Scientist: The target is an Aspergillus protein containing a jacalin-type lectin domain, and our sequence may cover just one domain of it. The site of interest spans several strands and their neighbouring loops. The binder is a nanobody, numbered sequentially along its chain.

Target: MSDPEPIPRPERDLVKNNRVGSRGGNPHEILGKRVVKLAAMKKRFLQNPVNYAITGIEITTDSTTEKYGDWNSGPESTETSQITFGEDERVTEFVIWAWDWVDSIQIKTSKQQWHFGGTGGAARKQDIGTGKLVGFDLSAGYRLDSLGSIFERP

Starting design: QVKLQQSGGGLVQPGGSLRLSCAASESIAGRRIVGWYRQAPGNQRELVATINDFGDTFYADSVKGRFTISRDNAKNTVYLQMNNLEPGDTAVYYCNLVRFRGHYDPEQYWGQGTQVTVSS

Structure prediction before any mutation:
Amino acid sequence: MSDPEPIPRPERDLVKNNRVGSRGGNPHEILGKRVVKLAAMKKRFLQNPVNYAITGIEITTDSTTEKYGDWNSGPESTETSQITFGEDERVTEFVIWAWDWVDSIQIKTSKQQWHFGGTGGAARKQDIGTGKLVGFDLSAGYRLDSLGSIFERP
Amino acid sequence: QVKLQQSGGGLVQPGGSLRLSCAASESIAGRRIVGWYRQAPGNQRELVATINDFGDTFYADSVKGRFTISRDNAKNTVYLQMNNLEPGDTAVYYCNLVRFRGHYDPEQYWGQGTQVTVSS
Repeated sequence: MSDPEPIPRPERDLVKNNRVGSRGGNPHEILGKRVVKLAAMKKRFLQNPVNYAITGIEITTDSTTEKYGDWNSGPESTETSQITFGEDERVTEFVIWAWDWVDSIQIKTSKQQWHFGGTGGAARKQDIGTGKLVGFDLSAGYRLDSLGSIFERP
Repeated sequence: QVKLQQSGGGLVQPGGSLRLSCAASESIAGRRIVGWYRQAPGNQRELVATINDFGDTFYADSVKGRFTISRDNAKNTVYLQMNNLEPGDTAVYYCNLVRFRGHYDPEQYWGQGTQVTVSS
């Protein structure tokens, strides 16, 4: 049984983006010294046309790894992807597409680009502060209902 | 209105190859899912392959490893490369474009169809 997420330090100077998406699902916050890895699962919603939505997100910080949402994989119609951040790697762009839930997430850094999810939603560009990603505010149930990124403030 | 103009198709021997093309009257980049369906006599129209704006592809089990969907956004054109064709691939093939305005409000457009016949 792992320890719960460390209590956030109240004096840290953070950029906390508002969650984009809906207020459905259960709310969560995860915060660390840095986010090391972000993984996501998408599931096929529609058969005709074939379309996907993000159902689960897994966030690894320097101290903990937490899964949110629906990570039940089937042999078909599910896909996963992840992005891993080096210690000196900085985010240069973070965009979330969402409407009633999170459709896709795009991250560009000094070293790589990652864009994963389904087609749909409206783009919501995140304030990336210094570019150091330290956490997320989110809500999830049977899908990822909303997501907001947390960065160090300049 | 989006218009989809198909080309390619025809008669080919088993084991042969064909490439289908579908040119759209507007951009196929961003928030679109494009694909190919087919309908053989006596059957319902069935999904063959799709490609979305992320480059994710989906293939029906019956065509995996033999068919490849691709797109050229500069030409607003979707392609289906069909290799190792079998008599069971004989059908009218339809190009499809889906444009999303939200989660559950897709606009669908269809090409005119092109016959593919695989026979010895």

What kind of evidence do we have?

Colleague: Every structure and every effect on binding is computed, not measured. For the starting design, the prediction cannot settle where the nanobody sits.

Scientist: The first trial changes the binder's Ile33 to Tyr, in CDR1. What happens?

Colleague: Predicted binding is weaker. A branched aliphatic side chain becomes a larger aromatic one, but neither version docks reliably, so contacts offer no explanation. The starting sequence remains the best design so far.

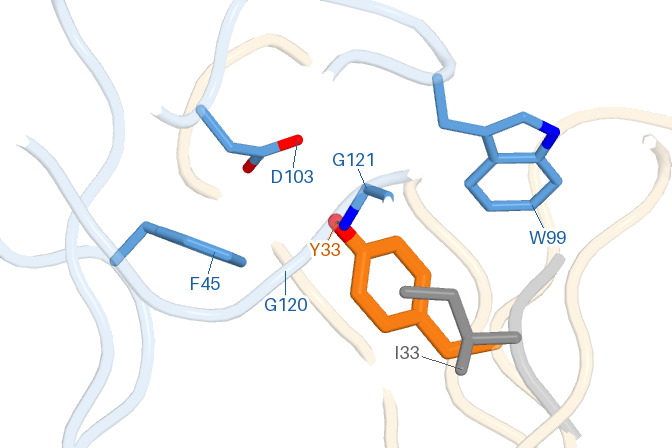
Ile33 to Tyr with target Phe45, Trp99 and Asp103, the old binder overlaid on the new pose, showing the old side chain in gray, the new in orange and target residues in blue. Dashes in these pictures mark polar contacts in a single prediction; a bond that most other predictions lack is treated as absent in the text.

Scientist: What about Asp56 to Trp, in CDR2?

Colleague: The predicted effect is negative. This trades a small, charged side chain for a bulky ring system, and the binder's placement stays uncertain. Asp56 is kept.

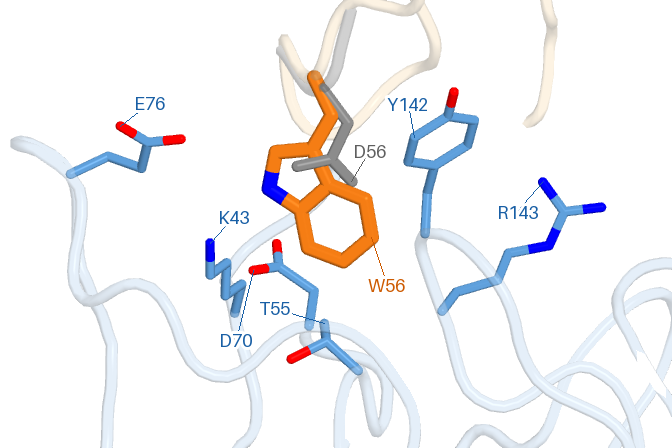
Asp56 to Trp, with the old binder overlaid on the new pose and target Lys43, Tyr142 and Arg143 drawn.

Scientist: And Asn52 to Thr, in the same loop?

Colleague: Predicted binding is about the same. Both residues are small and polar, and neither yields a dependable pose. The substitution is not carried forward.

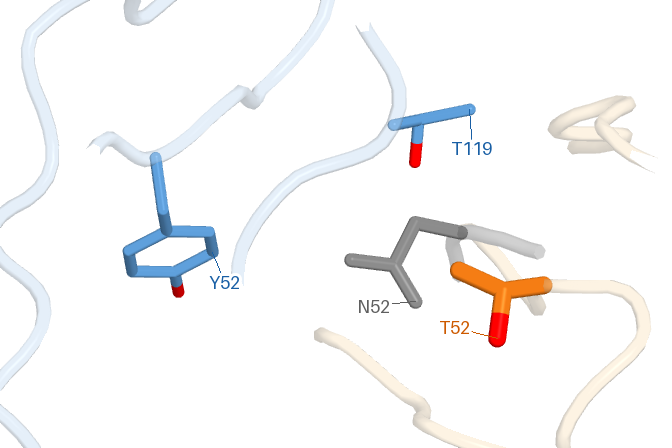
Asn52 to Thr in the binder, shown with target Tyr52 and Thr119.

Scientist: How does Phe54 to Leu, also in CDR2, fare?

Colleague: It gives a predicted loss. Leucine keeps the hydrophobic character without the flat ring, but with the docking unresolved, I cannot say what that ring touches.

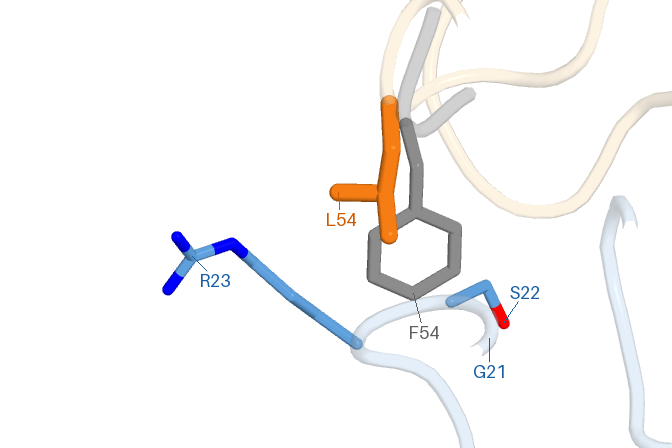
Phe54 to Leu with target Gly21, Ser22 and Arg23, the old binder superimposed on the new pose.

Scientist: Suppose we change Phe54 to Arg.

Colleague: That is predicted to weaken binding. The ring gives way to a long, positively charged side chain, and there are still no trustworthy contacts to interpret.

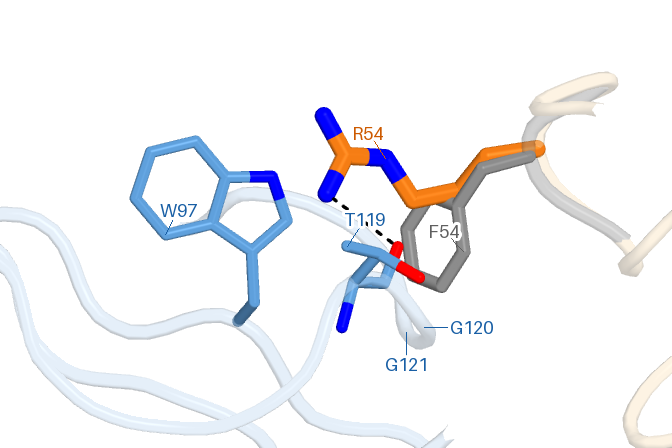
Phe54 to Arg with target Trp97, Thr119 and Gly120, the old binder laid over the new pose.

Scientist: And Phe54 to Lys?

Colleague: Predicted binding is weaker, and the pose remains undetermined. Leucine, arginine and lysine all lack an aromatic ring, which tentatively suggests that one is useful here. Phe54 stays.

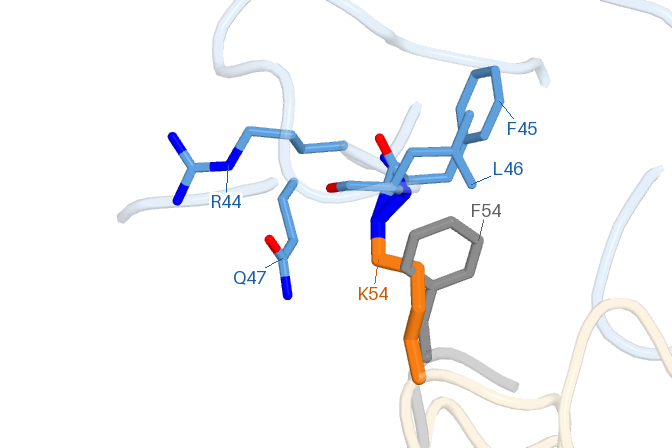
Phe54 to Lys, with the old binder overlaid on the new pose and target Arg44, Phe45 and Leu46 drawn.

Scientist: What does Thr50 to Arg do, at the start of CDR2?

Colleague: The predicted effect is negative. Arginine adds length and charge, but without a credible complex I cannot tell whether either is responsible. The binder keeps its threonine.

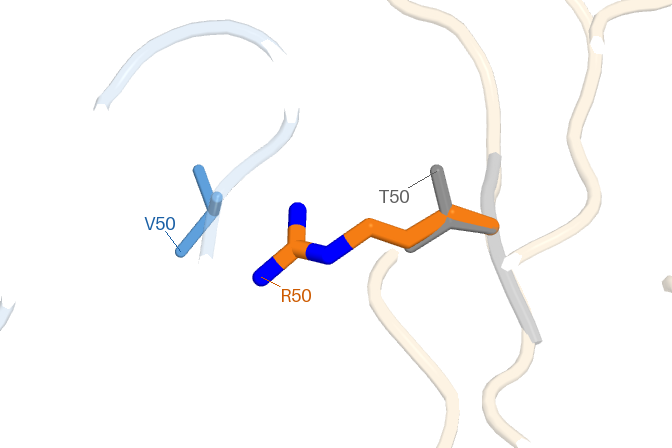
Thr50 to Arg in the binder with target Val50, the old binder superimposed on the new pose.

Scientist: In CDR3, what comes of Phe100 to Tyr?

Colleague: There is essentially no predicted change. The ring is preserved and a hydroxyl added, while the binding position stays unclear. We continue with Phe100.

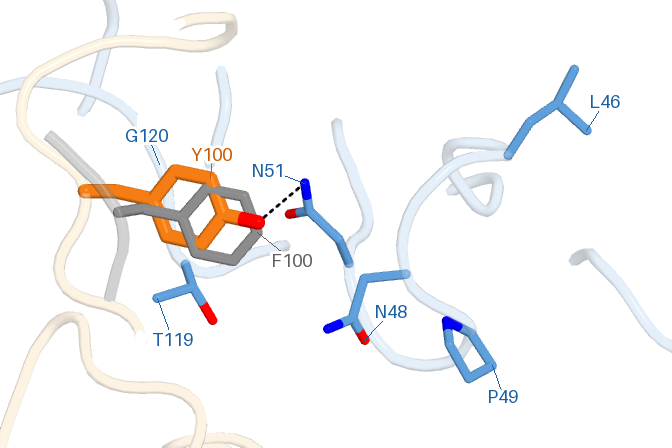
Phe100 to Tyr, shown with target Leu46, Pro49, Asn51 and Thr119.

Scientist: Back in CDR1, how about Ile33 to Phe?

Colleague: The result is a predicted loss. As with tyrosine, a ring replaces the branched side chain, and no reliable pose emerges to show why it fares worse.

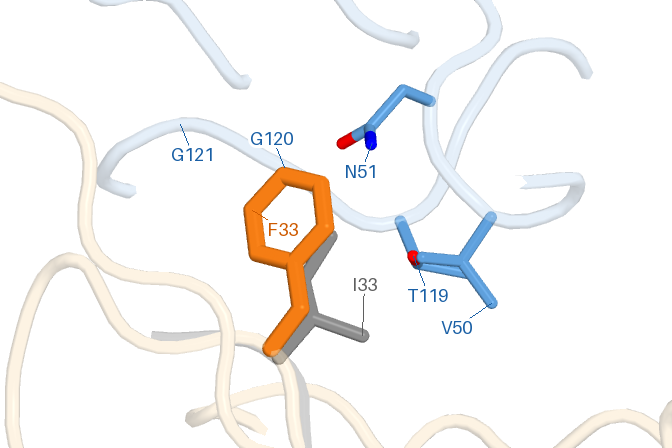
Ile33 to Phe with target Val50, Asn51 and Thr119, the old binder laid over the new pose.

Scientist: What happens with Phe100 to Lys?

Colleague: It is predicted to weaken binding. Since tyrosine is tolerated, this position may prefer a ring to a flexible, charged chain, though the docking is too uncertain to confirm that. The starting sequence is still the best design so far.

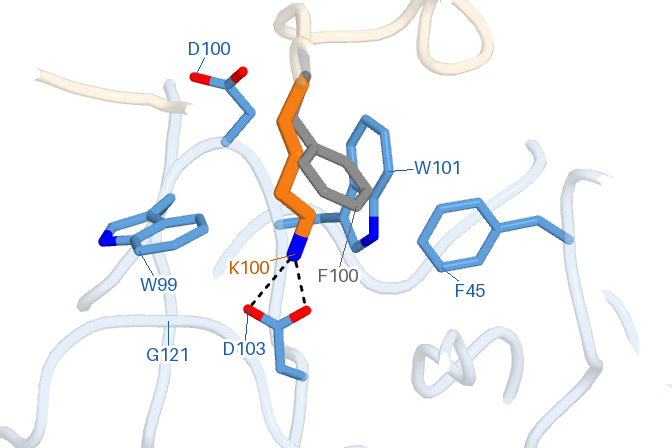
Phe100 to Lys with target Phe45, Trp99, Asp100 and Trp101, the old binder overlaid on the new pose.

Scientist: And Pro106 to Tyr, further along CDR3?

Colleague: That brings a large predicted gain. With proline the binder has no settled placement, whereas now it has a well-defined one. Tyr106 rests against the target's Leu46 and Pro49 and hydrogen bonds to the backbone of its Asn48.

Tyrosine plausibly suits this patch because its ring covers nonpolar side chains while its hydroxyl can engage an exposed backbone. Removing proline may also free CDR3 to adopt a different shape, and this trial cannot separate those effects. The Tyr106 variant becomes the best design so far.

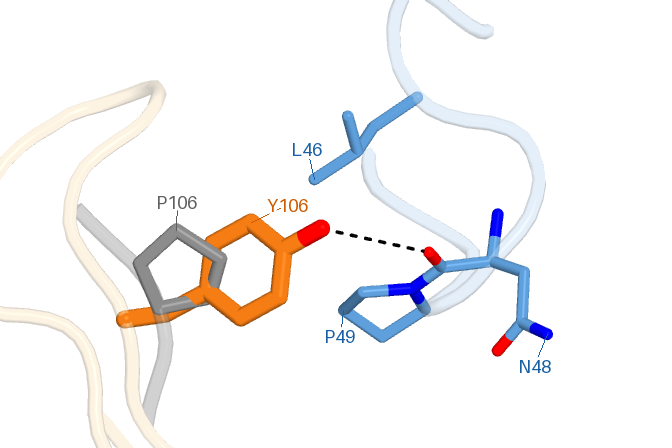
Pro106 to Tyr, shown with target Leu46, Asn48 and Pro49.

Scientist: On that background, what does Phe54 to Tyr do?

Colleague: Predicted binding is stronger. Phe54 lies against the target's Trp97 and His115. Tyr54 keeps His115, exchanges Trp97 for Ser104, and adds hydrogen bonds to the backbone of Gly117 and Gly118.

Glycines have no side chain to shield their backbone, so the likely advantage is a polar group that reaches them while the ring stays against the histidine. The predicted gain comes even though the binder's Asp56 now sits close to the target's Glu79, a like charge. Tyr54 joins Tyr106 in the best design so far.

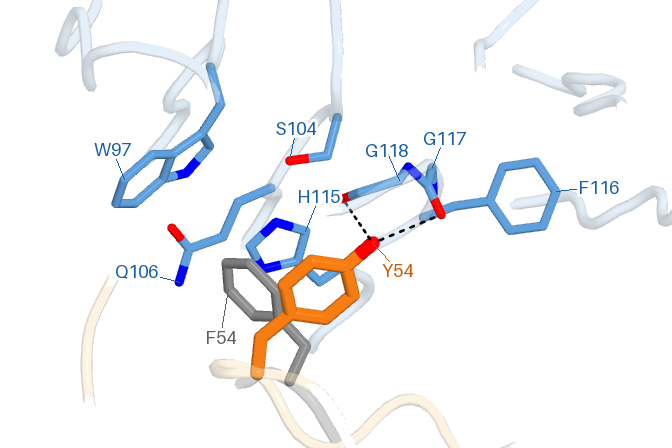
Phe54 to Tyr, shown with target Trp97, Ser104, His115, Gly117 and Gly118.

Scientist: What about Arg101 to Val, in CDR3?

Colleague: The predicted effect is negative. Either residue only grazes the target's Trp99, so the direct contact explains little. Elsewhere, the binder's Arg31 shifts from target Trp99 to Trp97 and Thr119, and its backbone hydrogen bond moves from Gly121 to Gly120. The binder's Tyr54 also loses touch with target Ser104.

I infer that Arg101 may help position the surrounding loops despite making little contact itself. It is retained.

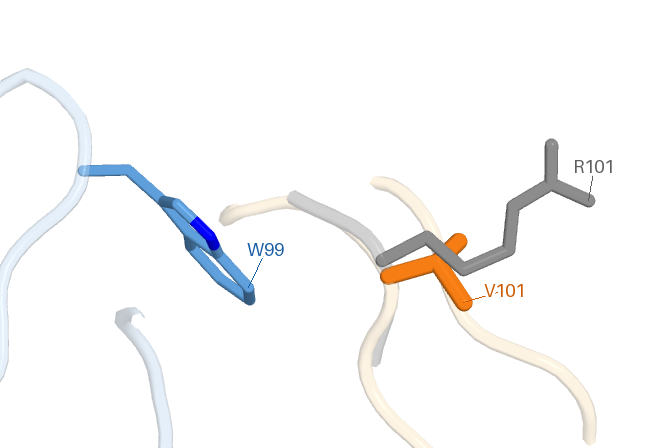
Arg101 to Val, shown with target Trp99.

Scientist: How does Asn52 to Gln turn out?

Colleague: It is predicted to weaken binding. Asn52 both nestles against the target's Thr119 and hydrogen bonds to it. Glutamine keeps hydrogen bonding and also reaches that residue's backbone, but loses the close packing. The binder's Tyr54 meanwhile loses its bond to the backbone of target Gly118, and its Phe100 comes away from target Pro49.

The extra methylene probably disturbs the fit around it. A preference for short polar residues would also agree with threonine being neutral, although that comparison lacks a reliable pose. Asn52 stays.

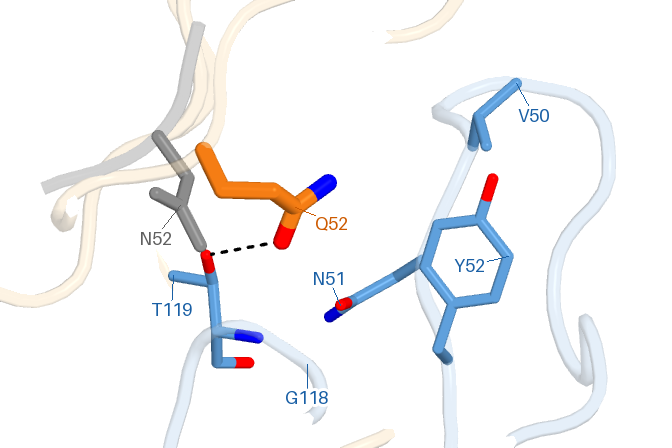
Asn52 to Gln in the binder, shown with target Asn51, Tyr52, Gly118 and Thr119.

Scientist: And Tyr54 to Arg?

Colleague: That gives a predicted loss. Arginine preserves the contact with the target's His115 and the hydrogen bonds to the Gly117 and Gly118 backbone, but gives up Ser104. The binder's Asp56 loses its salt bridge with target Lys42, although it also escapes Glu79.

So those backbone bonds do not appear to be enough. Across the variants at position 54, a ring seems to matter, with a hydroxyl improving on it. We keep Tyr54.

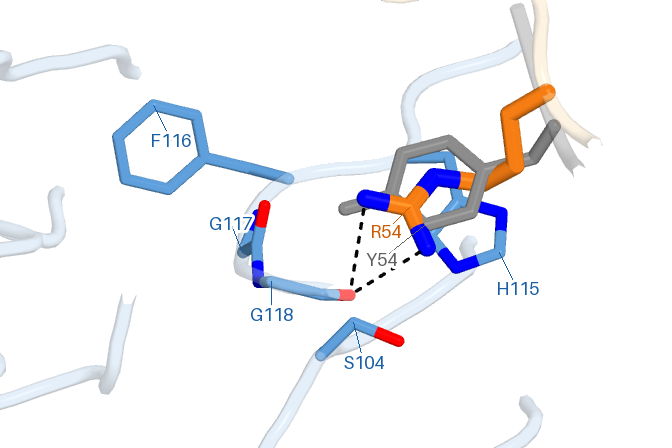
Tyr54 to Arg, shown with target Ser104, His115, Gly117 and Gly118.

Scientist: What is the effect of His103 to Leu, in CDR3?

Colleague: Predicted binding is much weaker. The binder's His103 sits against the target's Phe45, Trp99, Trp101 and Asp103, and hydrogen bonds to its Asp100, Trp101 and Asp103. Leucine retains only the packing with Phe45 and Trp101. The binder's Asp56 moves away from target Glu79, which evidently does not compensate.

This pocket is both aromatic and acidic. Histidine offers a flat ring and hydrogen-bonding nitrogens, whereas leucine probably leaves the polar groups without a partner. His103 stays.

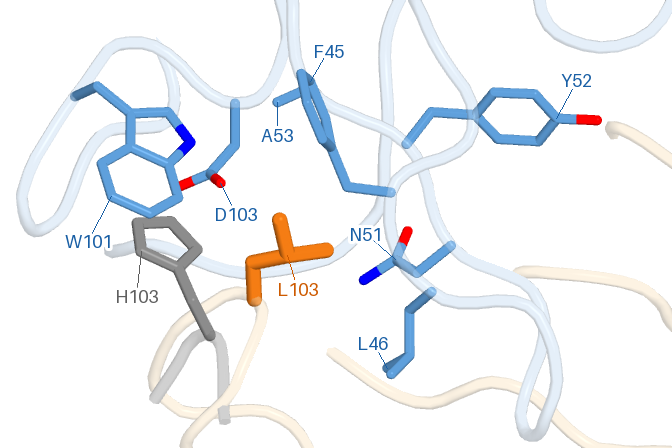
His103 to Leu in the binder, shown with target Phe45, Trp101 and Asp103.

Scientist: What does Ile33 to Phe do now that Tyr54 and Tyr106 are present?

Colleague: It causes a large predicted loss. Ile33 touches the target's Thr119, and phenylalanine keeps that contact while adding Val50, so the contacts alone do not explain the result. A rigid ring may fit this space poorly, which would agree with both aromatic substitutions faring worse in the starting design. Ile33 is kept.

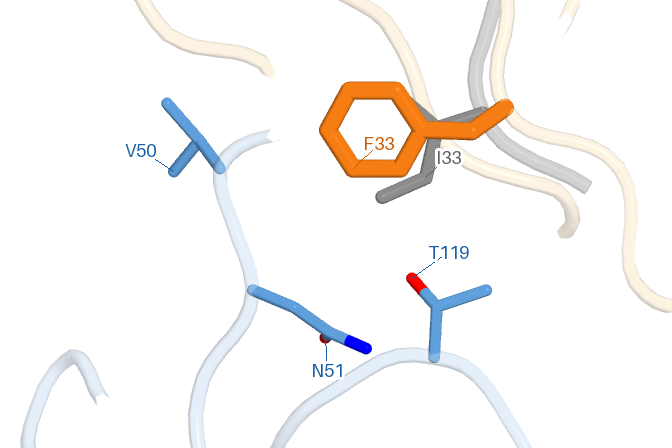
Ile33 to Phe, shown with target Val50, Asn51 and Thr119.

Scientist: Which design is best overall?

Colleague: The one carrying Pro106 to Tyr and Phe54 to Tyr. Its predicted binding is much stronger than at the start, and its interface is modelled with confidence. Tyr106 still covers target Leu46 and Pro49, though its hydrogen bond to Asn48 does not appear in this model.

Final design: QVKLQQSGGGLVQPGGSLRLSCAASESIAGRRIVGWYRQAPGNQRELVATINDYGDTFYADSVKGRFTISRDNAKNTVYLQMNNLEPGDTAVYYCNLVRFRGHYDYEQYWGQGTQVTVSS

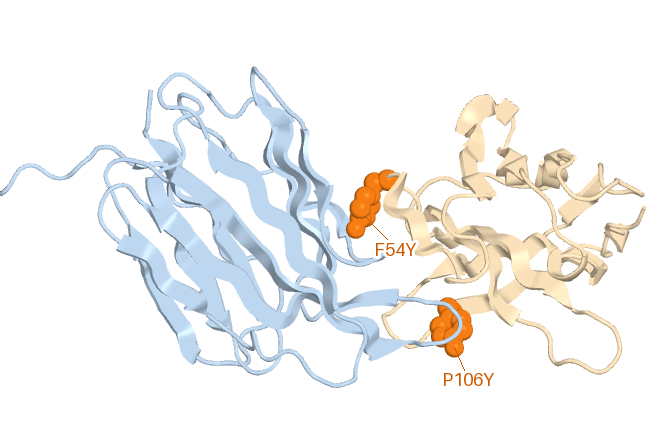
The whole final complex, with the target in pale blue, the binder in pale orange and the substituted side chains, Tyr54 and Tyr106, as orange spheres.

Scientist: So what does this target want from a binder?

Colleague: The predictions favor tyrosine at binder position 106, over the target's Leu46 and Pro49, and histidine at 103, in the aromatic and acidic pocket. At 54 they favor tyrosine, whose ring and hydroxyl suit target His115 and the nearby glycine backbone. Beside target Thr119, they favor a short polar residue at 52 and isoleucine at 33.

The binder's Phe100 and Tyr104 add aromatic packing around target Leu46, and its Asp56 pairs with target Lys42. Its Arg31, Tyr37, Phe58 and Val98 also make contacts, but these, like Tyr104, are untested by substitution.

The predictions argue against rings at 33, a longer amide at 52, losing the ring at 54 or 100, leucine at 103 and valine at 101. With less certainty, they also disfavor arginine at 50 and tryptophan at 56. Above all, they favor side chains that match both the shape and the polarity of their patch without displacing their neighbours.